Student: The target is a DUF3077 domain-containing protein from Pseudomonas, and the binder is a two-helix minibinder.
Target sequence: MNRPLPTMQELAAEAEFQMLAAIDVLNWLSVLAGAIQLDHLHNSGRGASYLAQLAQYLSDTDSGGVRLAMEQFKELSESAPQNAEVPNPGAEAEGAQ
Starting binder sequence: MSLRERVEAQKEAQREQNRALFARLKPFLVEHVGVDPEEVDRLEREFTEESQAAYDRLLDRLD

Structure prediction before any mutation:
Amino acid sequence: MNRPLPTMQELAAEAEFQMLAAIDVLNWLSVLAGAIQLDHLHNSGRGASYLAQLAQYLSDTDSGGVRLAMEQFKELSESAPQNAEVPNPGAEAEGAQ
Amino acid sequence: MSLRERVEAQKEAQREQNRALFARLKPFLVEHVGVDPEEVDRLEREFTEESQAAYDRLLDRLD
């Protein structure tokens, strides 16, 4: 494990990328929520099954990308300096004492 | 992969997924809800353009 710590600019860019990826998912869900509301207003809710199926399609199609983004964000958080005086608490319980 | 390459890939994936979403959603909204097809197309375009611009701004800051 020989990777240098990221700079603040690198951390900010990675965070921005992860937020944009999350915003894509939220925007798709927002579009679906609007469609559900229109379905209730103008179609008596008859599209509920279809819209739920479409939401499932988005979840299945994007689930790998969302999980990958989450893993990248977690890696970024774990590699960022958190406090200078305390080592990673979990990694050291194994080999201690 | 570099962050630039990941951002470029996500930008393209967003465009493709947004198109796929609206290709399925538009017929429902037009045929069953009665939404003007041009309004659906405009929503899709605005959504895609806003997201594409956000990724482009990030790419412009990456070397």
Structures and outcomes alike are computed: each effect is a structure prediction model's score for the interface, and no experiment has confirmed any of them. Trial 1 makes three mutations to the starting design, R24L + F28Y + Y55L. The first two are in the binder's helix 1 and the third is in helix 2. How does it fare?

Tutor: It ranks far worse, so the starting design remains the running best. Binder Arg24 has a backbone hydrogen bond to target Tyr50 and lies against Leu54 and Tyr57; Leu24 keeps only slight contact with Tyr50 and Leu54. Tyr28 holds all of Phe28's neighbors (Asp39, Gly47, Tyr50 and Leu51) and adds side-chain hydrogen bonds to Asp39 and to the backbone of Gly47. In helix 2, Tyr55 touches Phe17, Leu20 and Asp24 and hydrogen-bonds to Asp24. Leu55 keeps the two hydrophobic neighbors but loses Asp24, perhaps because leucine has no polar group to offer it. The three mutations came together, so the blame can't be divided.

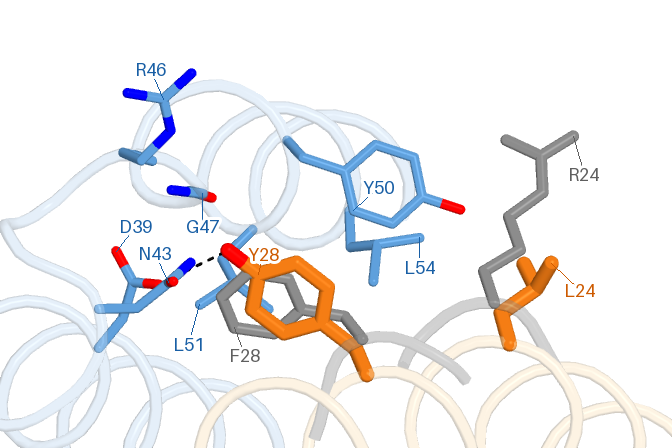
R24L + F28Y near target residues Asp39, Gly47, Tyr50 and Leu54; old side chains are gray, new ones orange and the target's residues blue. These views use one predicted model apiece and draw its polar contacts as dashes; the discussion ignores those that don't recur across predictions.

Student: Trial 2 is a single mutation in the second half of helix 1, L25E. What happens?

Tutor: Computed binding goes down, and the running best is unchanged. Binder Leu25 sits against target Leu54. Glu25 still reaches Leu54 and gains contact with Tyr50, including a hydrogen bond, while the neighboring Arg24 loses its own backbone bond to Tyr50. A likely reason for the drop is that a negative charge is a poor partner for a greasy leucine, and the new hydrogen bond doesn't make up for it.

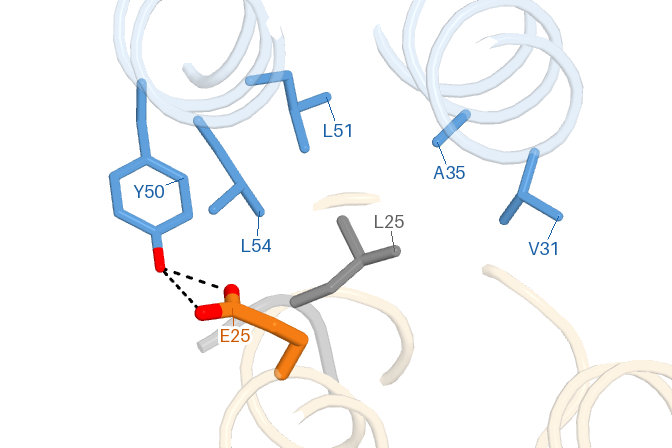
L25E, with target residues Tyr50 and Leu54 among those drawn.

Student: Trial 3 returns to position 28 with one mutation, F28Q. Does a polar side chain work there?

Tutor: Not by the score: the mutation is inferior to the running best, which stays in place. Phe28 touches target Asp39, Gly47, Tyr50 and Leu51, and Gln28 keeps only Tyr50 and Leu51. Nearby, Arg24 loses its backbone bond to Tyr50 and its contact with Tyr57, and Leu25 loses Leu54. Glutamine is polar and has no aromatic ring, so it probably gains less than phenylalanine from lying against Tyr50 and Leu51.

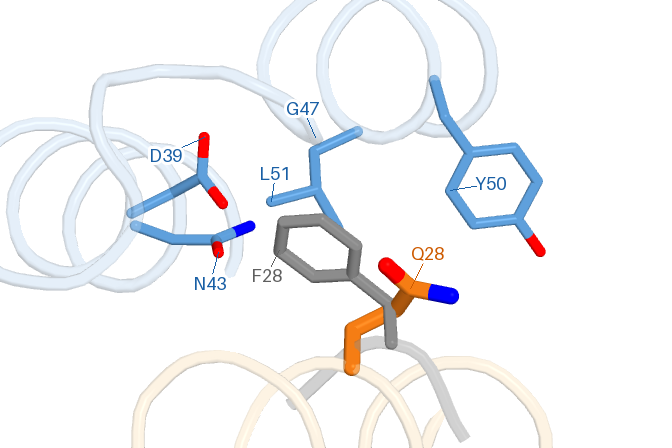
F28Q beside target residues Asp39, Gly47, Tyr50 and Leu51.

Student: In trial 4, L3V + Q10T + H32Y spreads three mutations along helix 1, from its start to near its end. What is the result?

Tutor: The modelled interaction gets much weaker, and the running best holds. Leu3 lies against target Ala13, Glu14 and Phe17, whereas Val3 has only a light touch on Glu14. Thr10 keeps Gln10's contact with Phe17. His32 only grazes His42 and Asn43, and Tyr32 settles more firmly against Asn43. Phe22, itself unchanged, loses Val31. Valine is shorter than leucine, which may explain the lost contacts at position 3, but the trial can't show which mutation did the damage.

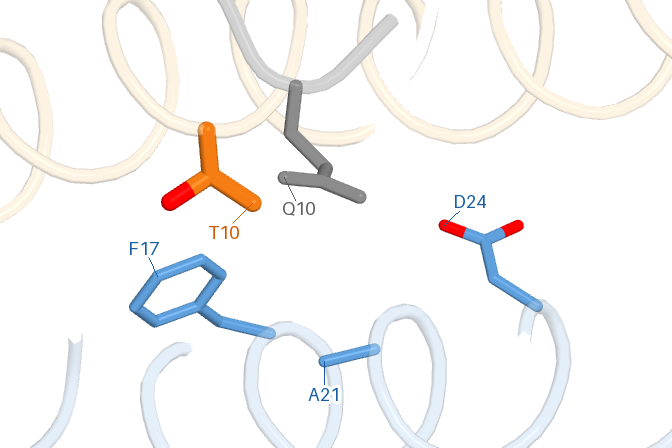
Q10T near target residues Phe17, Ala21 and Asp24.

Student: Trial 5 moves to the far end of helix 2 with R61Q alone. Is the arginine needed?

Tutor: Apparently not: the score is about the same, and the running best keeps its arginine. Arg61 forms a salt bridge with target Glu16, and Gln61, which has no charge, only brushes against it. The loss of that charge pair costs almost nothing in the prediction, so the salt bridge seems to contribute little here.

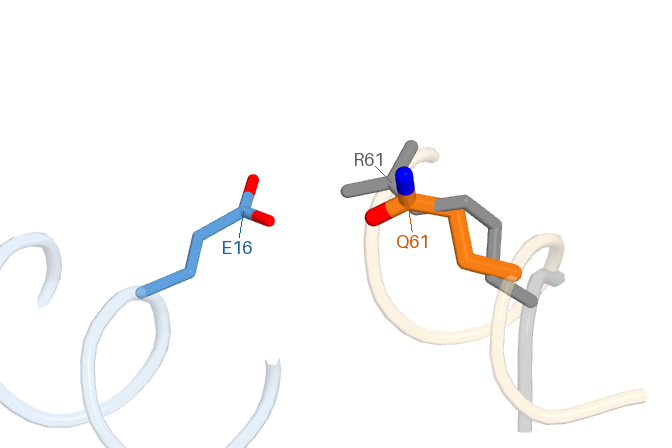
R61Q facing target residue Glu16.

Student: Trial 6 combines Q10K + F28V + H32D, all in helix 1. Where does that land?

Tutor: Roughly level with the running best, which isn't replaced. Lys10 keeps Phe17, adds Ala21 and forms a salt bridge with target Asp62, a natural pairing of opposite charges. Val28, smaller than phenylalanine, keeps Tyr50 and Leu51 but gives up Asp39 and Gly47. Asp32 has the same faint contact with His42 and Asn43 as His32. Arg24 also loses its backbone bond to Tyr50. Gains at position 10 may be offsetting losses around position 28, though a combined trial can't confirm it.

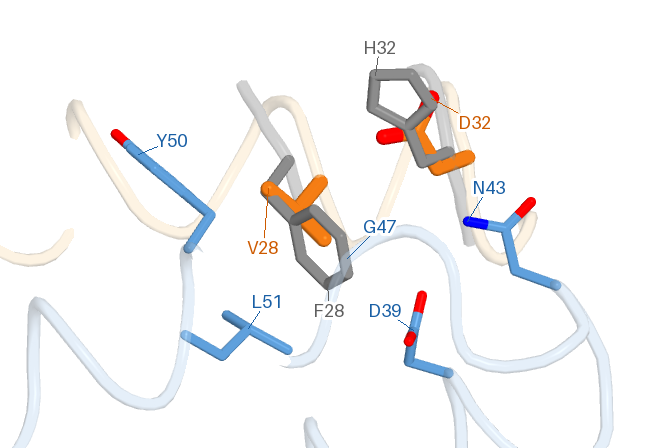
F28V + H32D, with target residues Asp39, Asn43, Gly47, Tyr50 and Leu51.

Student: For trial 7, the mutations are R6Y + F22M + H32N, again all in helix 1. Better or worse?

Tutor: Worse, so the running best is still the starting design. Arg6 has a salt bridge with target Glu14, a hydrogen bond to Gln72 and contact with Phe17; Tyr6 keeps only Phe17. Met22 exchanges Phe22's contact with Val31 for one with Trp28. Asn32 changes little at the edge of the interface. Tyrosine can't replace arginine's positive charge next to Glu14, which may be part of the cost, but the trial doesn't separate that from F22M.

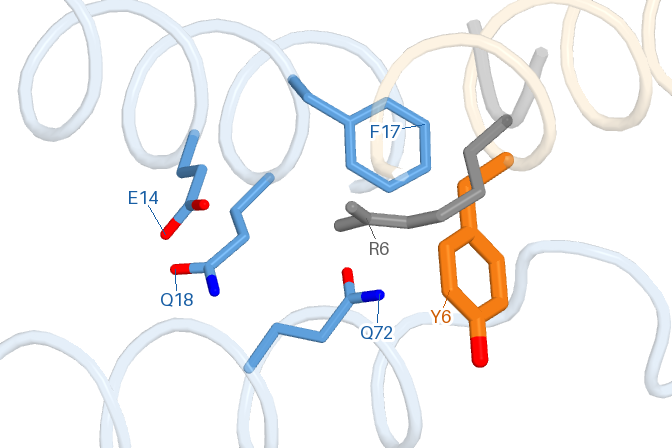
R6Y near target residues Glu14, Phe17 and Gln72.

Student: Trial 8 is L3H + V7T + R24Y, two mutations near the start of helix 1 and one further along. How does it do?

Tutor: It is predicted to weaken binding by a large margin, and the running best stands. His3 has only slight contact with target Glu10 and Glu14, so Leu3's contacts with Ala13 and Phe17 are gone. Thr7 is left with a faint touch on Phe17, where Val7 sat firmly. Tyr24 hydrogen-bonds to Tyr50 and keeps Leu54, but loses Tyr57. Histidine and threonine are both more polar than the residues they replace, which probably suits Phe17 less well. The share owed to each mutation is unknown.

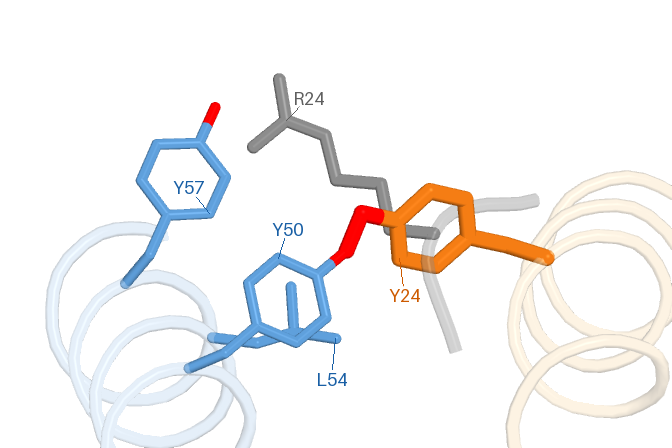
R24Y beside target residues Tyr50, Leu54 and Tyr57.

Student: Trial 9 is one mutation in the middle of helix 1, L21F. What does the larger side chain do?

Tutor: It ranks better and becomes the new running best, so Phe21 is carried forward. Leu21 touches target Trp28, Leu54 and Leu58. Phe21 keeps all three and adds Val31. The likely reason is size: a bulkier, aromatic side chain covers more of this hydrophobic patch. Since nothing else was mutated, the gain belongs to L21F.

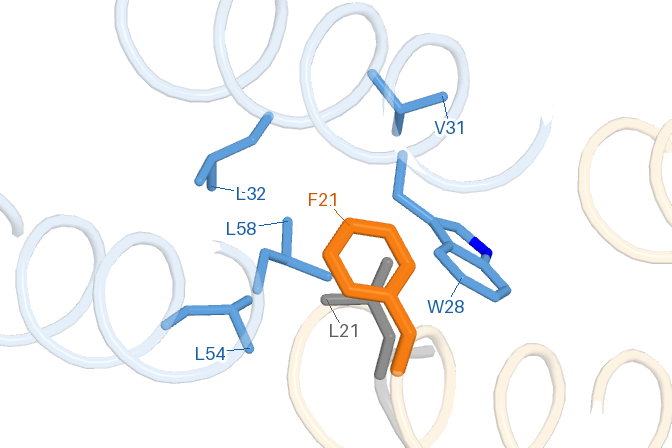
L21F among target residues Trp28, Val31, Leu54 and Leu58.

Student: Trial 10 starts from that design and makes F21M + F28I in helix 1 and A54S in helix 2. Is methionine as good at position 21?

Tutor: This combination is far inferior by the score, and the running best keeps Phe21. Met21 holds Trp28, Leu54 and Leu58 and picks up Tyr57, but loses Val31. Ile28 keeps Tyr50 and Leu51 without Asp39 or Gly47. Ser54 still touches Leu20, as Ala54 does. Around them, Gln14 and Gln17 both lose Trp28. Replacing two aromatic rings with aliphatic chains may weaken the hold on this surface, but the trial can't say which mutation matters most.

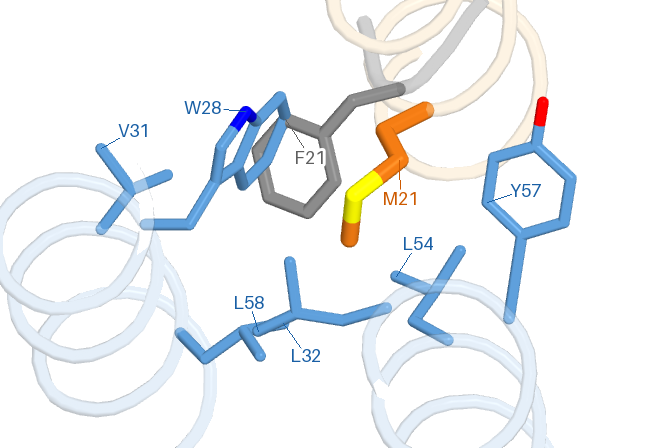
F21M with target residues Trp28, Val31, Leu54, Tyr57 and Leu58.

Student: Trial 11 tests Q14W by itself, one helical turn and a half or so before position 21. Does a big aromatic help here too?

Tutor: No, computed binding goes down and the mutation isn't kept. In the running best, Gln14 touches target Asp24 and Trp28. Trp14 touches the same pair and even adds a hydrogen bond to Asp24, so the contacts don't explain the result. Tryptophan's bulk may carry a cost that they don't show.

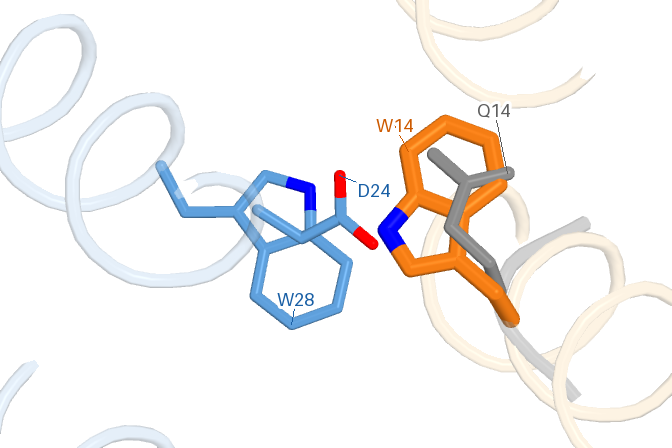
Q14W near target residues Asp24 and Trp28.

Student: Trial 12 also changes position 14, this time to histidine: Q14H + R24M in helix 1, with F47L in helix 2. What comes of it?

Tutor: It is predicted to strengthen binding, and all three mutations enter the new running best. His14 keeps Asp24 and Trp28. Met24 keeps the backbone hydrogen bond to Tyr50 and the contact with Leu54, and also touches Tyr57. Leu47 retains only Asn27 of Phe47's three neighbors, having lost Asp24 and Trp28. One plausible contribution is Met24, whose uncharged, flexible chain suits Leu54 and Tyr57. The credit is still shared, because no trial separates the three.

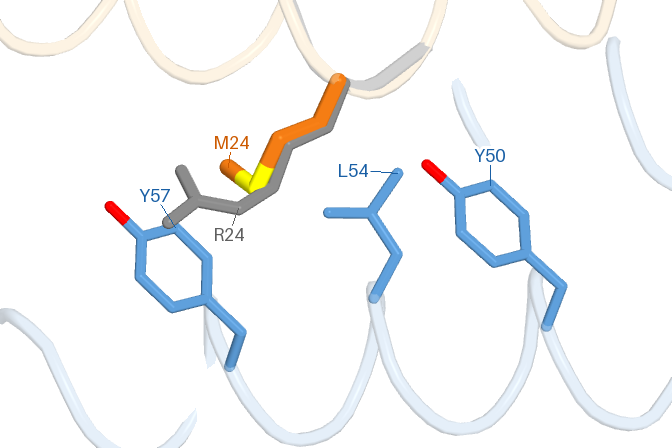
R24M beside target residues Tyr50, Leu54 and Tyr57.

Student: Trial 13 takes the new running best and applies Q17I + N18S + H32N, all in helix 1. Any change?

Tutor: Hardly any; the score is about the same, and the running best stays as it is. Ile17 keeps Gln17's contact with target Trp28 and adds Thr61. Ser18 still touches Trp28 but loses Asn18's hydrogen bond to it, perhaps because serine's side chain is shorter. Asn32 remains marginal. Small gains and losses may cancel out, though the contacts can't prove it.

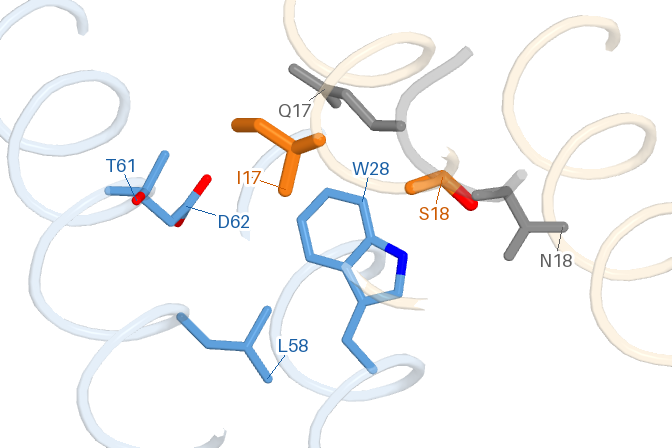
Q17I + N18S, with target residues Trp28 and Thr61 among those drawn.

Student: Trial 14 repeats N18S + H32N and adds D56G in helix 2. Does the glycine matter?

Tutor: There is no clear shift in the score, so the running best is retained. Ser18 again touches Trp28 without the hydrogen bond, and Asn32 again has only marginal contact. Neither Asp56 nor Gly56 has a lasting contact with the target, which fits the flat result. The hydrogen bond from Asn18 also looks dispensable, at least in this company.

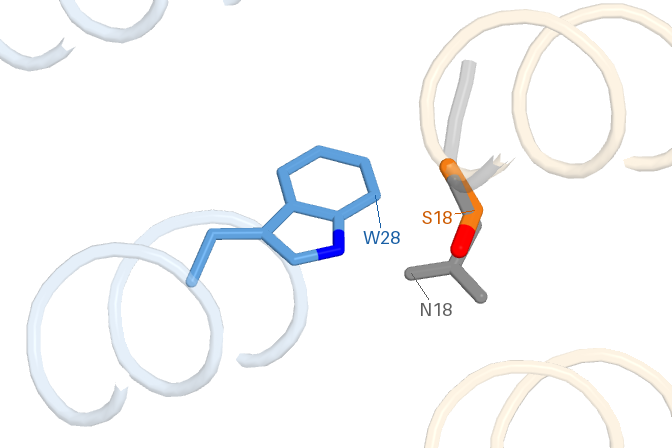
N18S against target residue Trp28.

Student: Trial 15 reverses an earlier mutation: F21L, alone. Does the phenylalanine still matter in the updated design?

Tutor: It does: the leucine version ranks worse, and Phe21 remains in the running best. Leu21 keeps Trp28 and Leu54 but gives up Val31 and Leu58. This mirrors trial 9, again with a single mutation, and supports the same inference: leucine is too small to cover the whole patch.

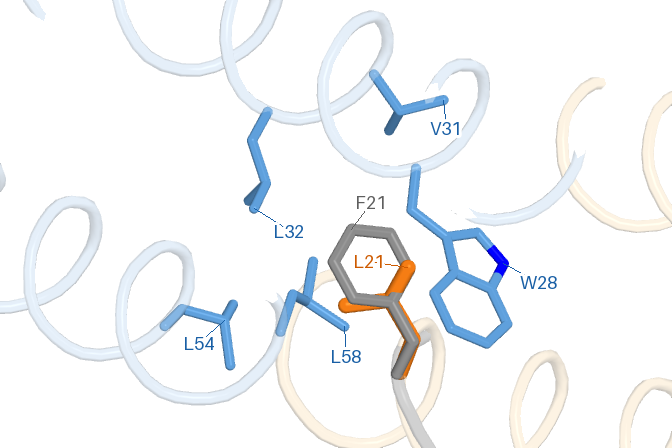
F21L among target residues Trp28, Val31, Leu54 and Leu58.

Student: Trial 16 is H14N in helix 1 with E50P + L58I in helix 2. How does it compare?

Tutor: The modelled interaction gets far weaker, and the running best is unchanged. Asn14 loses Trp28 and only grazes Asp24. Pro50 drops Glu50's slight contact with Asn27. Ile58 keeps Leu58's neighbors, Glu16, Phe17 and Leu20, while Tyr55 loses its contact with Asp24. Proline generally disrupts helices, so E50P is a reasonable suspect, but the trial doesn't isolate it.

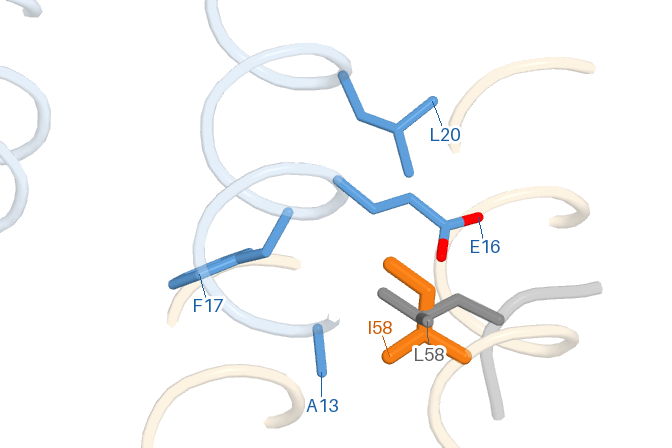
L58I near target residues Glu16, Phe17 and Leu20.

Student: Which design is the overall best, then?

Tutor: The running best from trial 12. It differs from the start by Q14H + L21F + R24M + F47L and ranks far better than it by the score.
Final binder sequence: MSLRERVEAQKEAHREQNRAFFAMLKPFLVEHVGVDPEEVDRLERELTEESQAAYDRLLDRLD

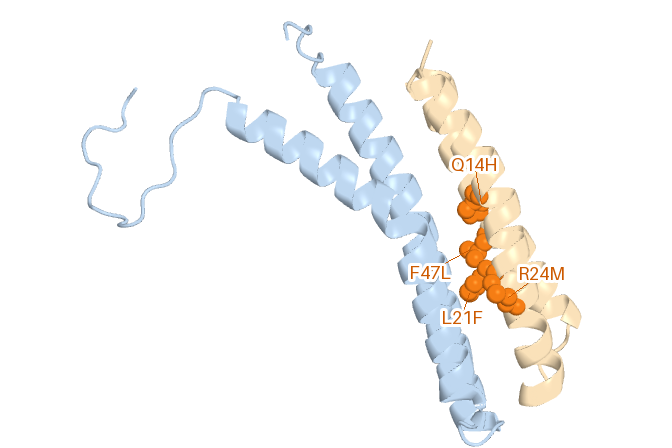
The whole final complex, with the target pale blue, the binder pale orange and the side chains that differ from the start shown as orange spheres.

Student: What does this target want from a binder?

Tutor: The predictions favor a mostly hydrophobic face on helix 1, supported by helix 2. Position 21 has the clearest evidence: phenylalanine beats leucine in both single-mutation tests, against target Trp28, Val31, Leu54 and Leu58. Position 25 should stay hydrophobic beside Leu54, since glutamate alone lowers the score. Position 28 favors phenylalanine near Tyr50 and Leu51. Glutamine alone is worse there, valine appears in a level combination, and tyrosine and isoleucine appear only in combinations that rank far worse.

Other positions are less certain. Leu3 and Val7 suit the area around Phe17, but their replacements were tested only in groups. At position 14, histidine belongs to a winning combination, while tryptophan alone is worse, so more bulk isn't always better. Methionine at 24 and leucine at 47 share credit with that histidine. In helix 2, Tyr55 and Leu58 line Phe17 and Leu20, though neither was tested alone.

Polar contacts need judging case by case. Arg6 pairs with Glu14, and losing it coincides with a worse rank, but Arg61's salt bridge with Glu16 can go at almost no predicted cost. The things to avoid are a charge at 25, glutamine at 28, tryptophan at 14 and, more tentatively, proline within helix 2. An added hydrogen bond is no guarantee either: L25E and Q14W each gain one and still rank worse.